# Substitutions in a minibinder against a Methanohalophilus acetyltransferase

The target is UDP-4-amino-4,6-dideoxy-N-acetyl-beta-L-altrosamine N-acetyltransferase from Methanohalophilus.

Target sequence: MEILGILKSNIKLDDFELINYLNLSTTEKEMVRTWRNLEDVRKWMYNDHIISKEEHSTFLDKLHIDCSNFYWLVRHIENGYLGVLSINKVDLKNKHAYFGTYANPESKILGKGYLLDKLAIKLAFNEINLHSLKLEVIEKNKGVIFLHKKVGFEIEGKLKEYVLKKGQWENVVVMGILNRK

Starting binder sequence: MSEEAMRELEEFLRERGLEKFLPFVLAFLIDGDGFFSVPNEEFEKYSDEELDDPWDAMLEFEEEYRRR

All structures here are computed, and each change in binding reflects how a structure prediction model rates the interface, with nothing measured.

1. What does G34E/F36S/L51P do to the starting design? In a binder loop, the G34 backbone hydrogen bonds to target W44 and F36 rests against target G143 and V144, while helical L51 meets target F146. The result is a large predicted loss, and the start remains the working design. The variant has no reliable placement on the target. Proline may disrupt the helix, though the loop changes could also be responsible.

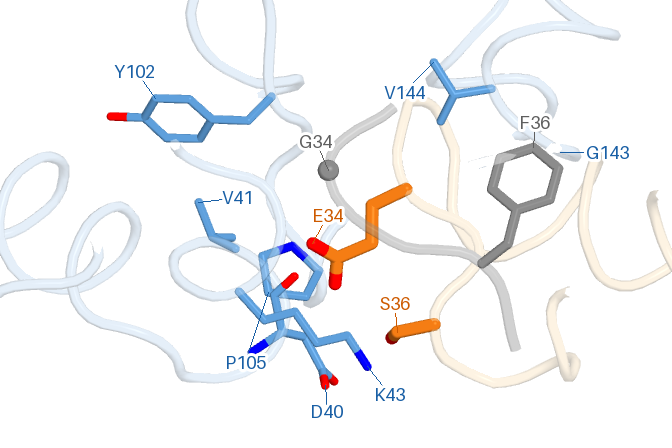
G34E and F36S are overlaid on the earlier pose near target D40, K43, G143 and V144, with old side chains gray, new ones orange and target residues blue. Throughout, dashed lines are the polar contacts of just the one model drawn; a bond that most other predictions lack is treated as absent in the text.

2. How does D52S/W55F fare in the binder's fourth helix? D52 forms a salt bridge with target K150, and W55 lies among target Y114, F146, L147 and K150. Computed binding goes up, and this becomes the working design. F55 keeps the tryptophan's partners, S52 hydrogen bonds to K150, and binder D56 takes over the salt bridge. Elsewhere, binder I30 loses its backbone hydrogen bond to target K112, and binder D33 no longer sits near the like-charged target D117. The smaller ring may fit better, but neither substitution is tested alone.

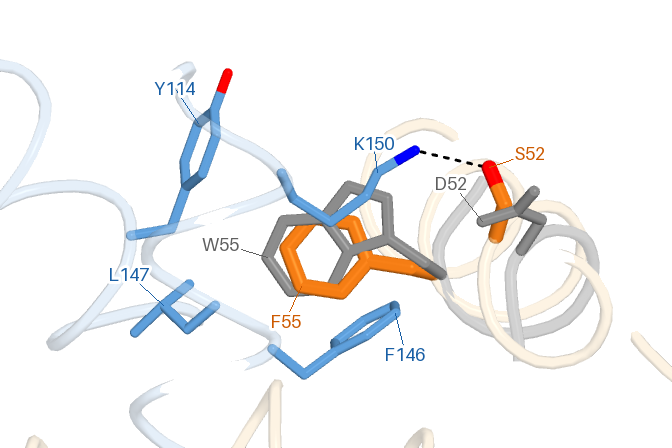
W55F and D52S are shown with target Y114, F146, L147 and K150.

3. Does a charge matter at binder position 40, as in N40D? The asparagine hydrogen bonds to the backbone of target K140 and leans on K142. The substitution is predicted to be harmless but no improvement, so N40 stays. The aspartate only grazes target W44, K140, N141 and K142. Attraction to the lysines may offset the lost hydrogen bond.

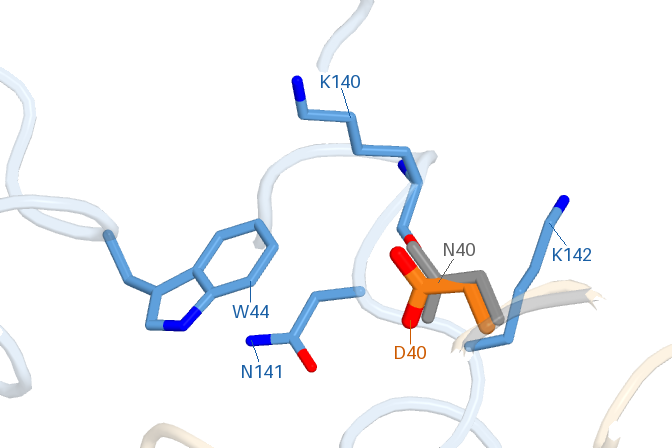
N40D is shown beside target W44, K140, N141 and K142.

4. What about swapping isomers with I30L? Binder I30, in the second helix, only brushes target K112. This brings a predicted gain, and L30 joins the working design. The leucine lightly touches target L110 as well as K112. Such faint contacts explain little, though leucine's greater preference for helices could contribute.

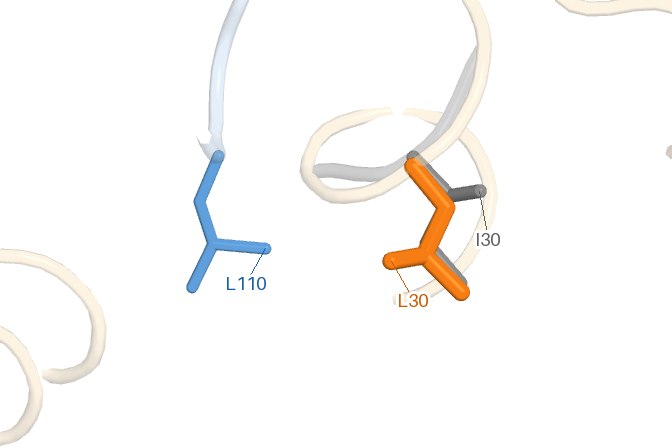
I30L is shown next to target L110.

5. How does the complex respond to D33E/E44D/L51P? Binder D33 sits in the loop against target Y102, E44 in the third helix touches target K142, and L51 meets target F146. The combination is predicted to destabilize the complex severely and is dropped. No dependable pose emerges. The proline shared with variant 1 is a natural suspect, but the resized acidic side chains cannot be cleared.

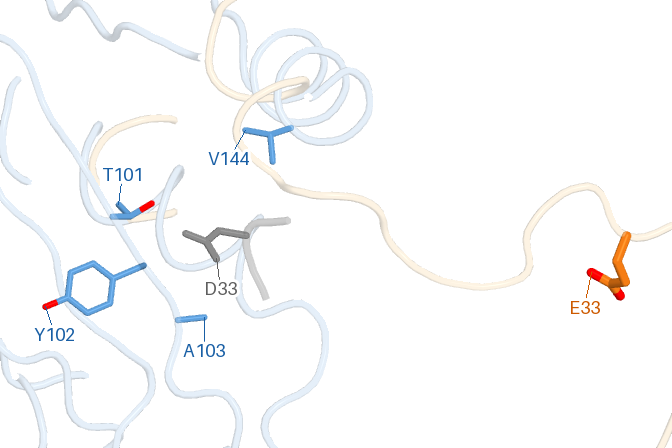
D33E is overlaid on the earlier pose near target T101, Y102, A103 and V144.

6. What follows from the greasier side chains of G32W/N40L? Binder G32, in the loop, skims target A103, K112 and G113, while N40 hydrogen bonds to the target K140 backbone. Computed binding goes down sharply, leaving the working design as it was. The tryptophan lies against A103, and the leucine contacts target K142 without the hydrogen bond. Since N40D gives up that bond at no clear cost, a crowded or stiffened loop is a plausible cause, as is a nonpolar residue at position 40.

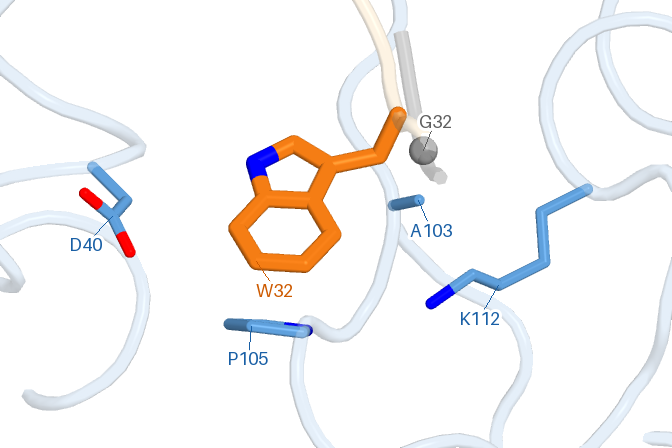
G32W is shown among target D40, A103, P105 and K112.

7. What happens when D31S/F35Y puts hydroxyls in the loop? Binder D31 has only a glancing contact with target K112, whereas F35 nestles against target G143, V144 and L147. The pair is predicted to be harmful and is not kept. S31 grazes target K112 and G113, binder N40 settles against target K140, and Y35 lies by target D40 and K43 instead. Leaving the nonpolar patch probably costs something, although removing an acid near K112 may too.

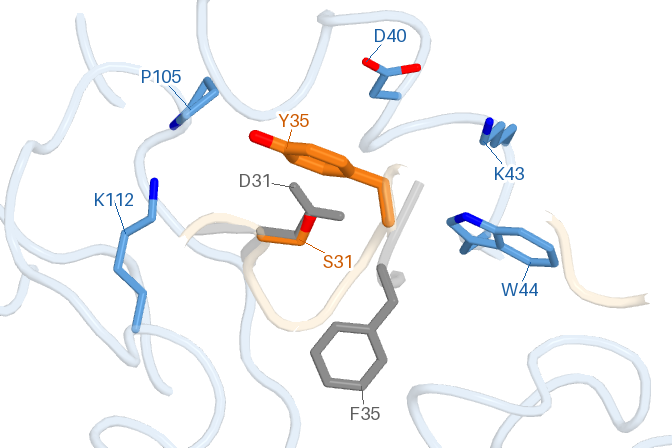
F35Y and D31S are shown near target D40, K43, W44 and K112, with the old binder overlaid on the new pose.

8. Where does D48L/F55T/D56M take the fourth helix? Binder D48 touches target F146 and pairs with K149, F55 sits among target Y114, F146, L147 and K150, and D56 pairs with K150. A large predicted loss follows, and the variant is discarded. The model cannot place it with confidence. Removing the acids that face the lysines along with the central ring likely strips away too much of this helix's grip.

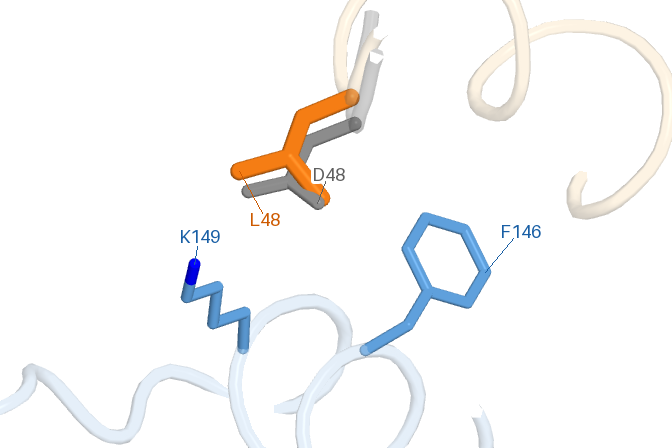
D48L is overlaid on the earlier pose beside target F146 and K149.

9. What is the effect of S52W/L59M on the same helix? Binder S52 hydrogen bonds to target K150, and L59 rests on target Y114. These substitutions are predicted to be very damaging, so neither is retained. W52 spreads across target F146, K149 and K150 but lacks the hydrogen bond, while M59 still meets Y114. More contact need not mean a better fit: the bulky ring may intrude on lysines that prefer polar partners, and the flexible methionine may share the blame.

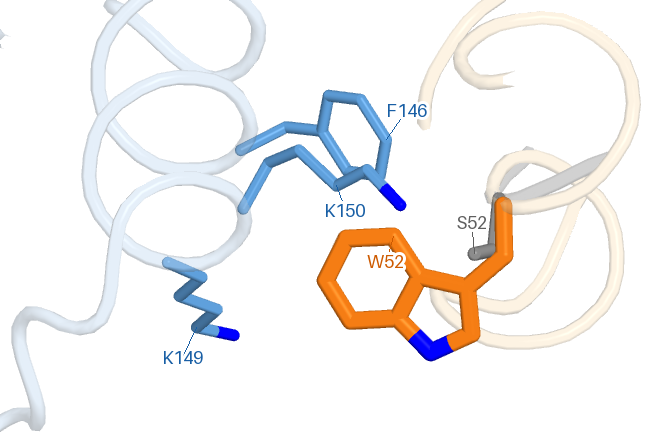
S52W is shown against target F146, K149 and K150.

10. Does S2M, near the binder's N terminus, make a difference? S2 has no lasting contact with the target. Computed binding goes down, and the serine stays. The methionine makes no lasting contact either, so the interface does not explain the result. Serine often caps the start of a helix, a role that might be lost here.

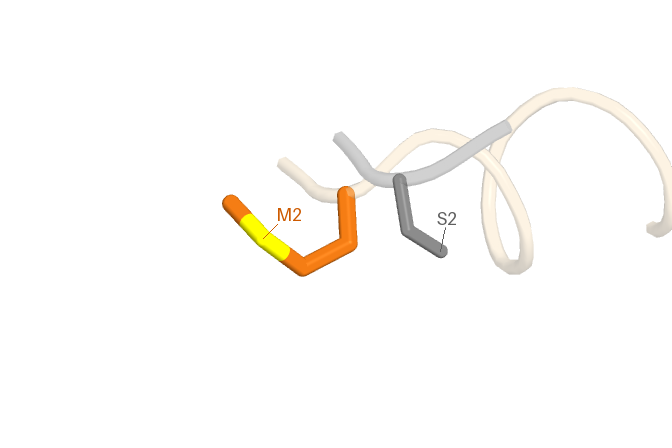
S2M is shown with no target residue close enough to draw.

11. How does D33L/F43L/Y65E play out across the interface? Binder D33 touches target Y102, F43 in the third helix covers target K142 and G143, and Y65 in the fourth meets target L110. The outcome is a steep predicted loss, and the working design stands. L33 now contacts target T101, G113 and L147, L43 keeps only K142, and E65 has no steady partner. Binder E44 also leaves K142. The missing aromatic contacts could explain this, but so could the altered loop.

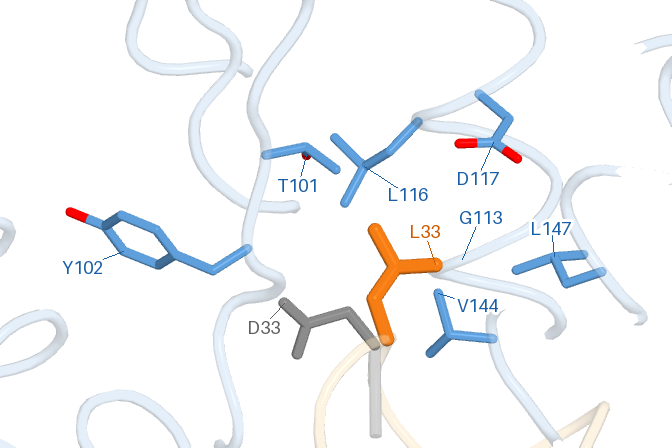
D33L is shown among target T101, Y102, G113, D117 and L147.

12. What comes of D48N/Y65M? Binder D48 touches target F146 and forms a salt bridge with K149, and Y65 lies against target L110. The pair is predicted to destabilize the complex greatly and is set aside. N48 retains F146 but loses the salt bridge, and M65 makes no persistent contact. Either loss could matter, and as in variant 11, the replacement for tyrosine fails to hold L110.

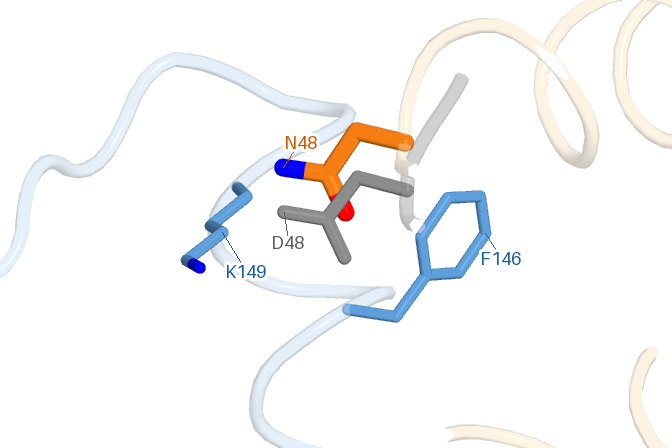
D48N is shown with target F146 and K149.

13. What if the acid is lengthened, with D48E alone? Binder D48 contacts target F146 and pairs with K149. This is predicted to be harmful, so aspartate remains. E48 keeps both interactions, but the pose shifts: binder F24 and F43 reach target F146, binder F28 reaches target G143, and binder E44 leaves target K142. Charge alone seems insufficient, and the shorter side chain may set a better spacing.

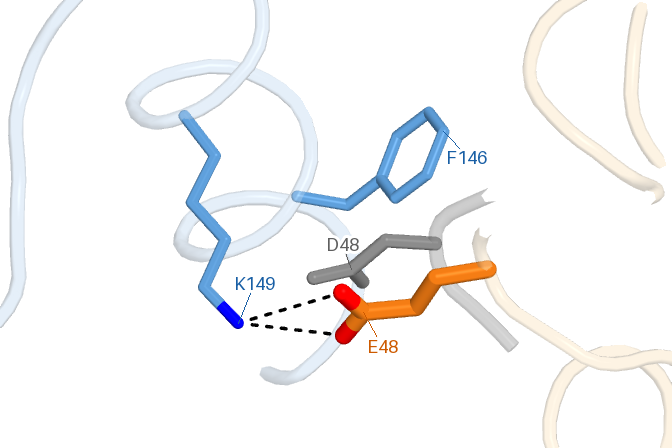
D48E is shown beside target F146 and K149.

14. How do the more polar rings and new charges of F28Y/F36E/E62R perform? Binder F28, in the second helix, touches target F146, loop residue F36 now lies against target D40 and K43, and E62 in the fourth helix meets target L110. Computed binding goes up greatly, and all three enter the working design. Y28 keeps F146 and adds a hydrogen bond to the target G143 backbone. E36 forms a salt bridge with K43 and a hydrogen bond with target W44, despite the like-charged D40 nearby. R62 hydrogen bonds to the L110 backbone and lies along target L110 and L115. Binder M1 also reaches L110, and binder D33 bonds to the target A103 backbone. Adding polar bonds while preserving packing probably helps, though no single substitution can be credited.

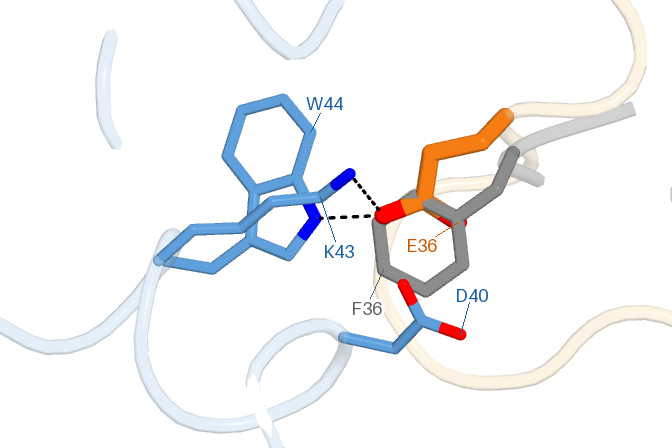
F36E is shown with target D40, K43 and W44.

15. How do N40D/D48E behave together in this background? Binder N40 hydrogen bonds to the target K140 backbone and touches K142, while D48 meets target F146 and pairs with K149. The result is a predicted loss, and neither is adopted. The new aspartate only skims K140, and E48 keeps its salt bridge and F146 contact. The earlier single substitutions point toward D48E as the cause, although the background has since changed.

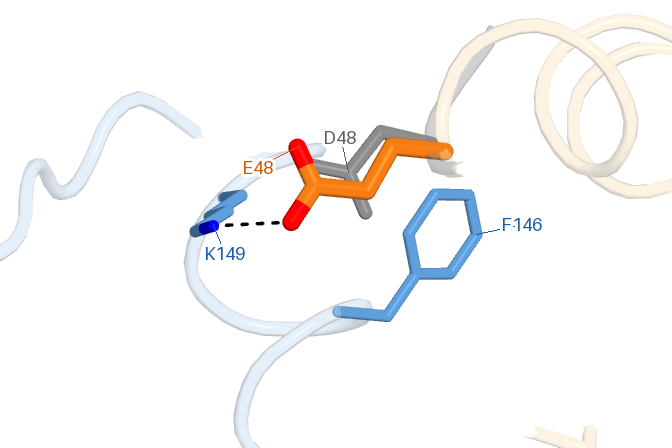
D48E is shown near target F146 and K149.

The best design overall is variant 14, which carries F28Y/I30L/F36E/D52S/W55F/E62R. It shows a large predicted gain over the start, and its interface is modelled with confidence.

Final binder sequence: MSEEAMRELEEFLRERGLEKFLPFVLAYLLDGDGFESVPNEEFEKYSDEELSDPFDAMLEFREEYRRR

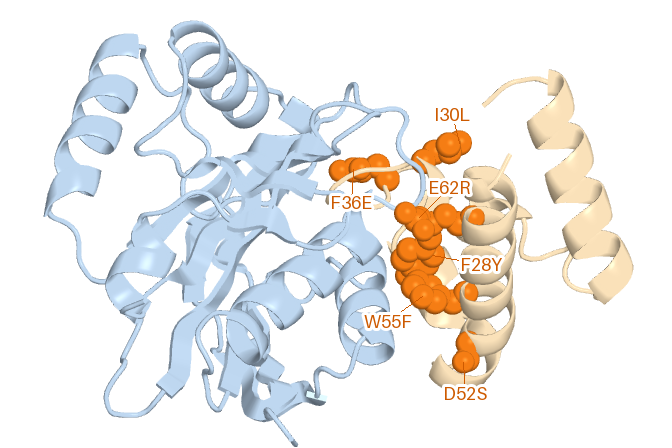
The whole final complex has the target in pale blue, the binder in pale orange and side chains that differ from the start as orange spheres.

The predictions favor a binder that covers the target's G143, V144, F146 and L147 patch and nearby Y114 with nonpolar side chains. In the binder, that means phenylalanines at 35, 43 and 55, leucines at 51 and 59, and a tyrosine at 28 that can also bond to the target backbone. Target L110 is held by binder L29, Y65 and R62, with leucine preferred to isoleucine at neighboring position 30.

Around that core, the predictions favor matched polar partners: a short acid at binder position 48 for target K149, serine at 52 and aspartate at 56 for target K150, and glutamate at 36 for target K43 and W44. Binder position 40 accepts asparagine or aspartate. They disfavor glutamate at 48 and methionine at 2. On the weaker evidence of combined substitutions, they also argue against proline at 51, tryptophan at 32 or 52, tyrosine at 35, and giving up D33, the charge at 48 or the rings at 43, 55 and 65.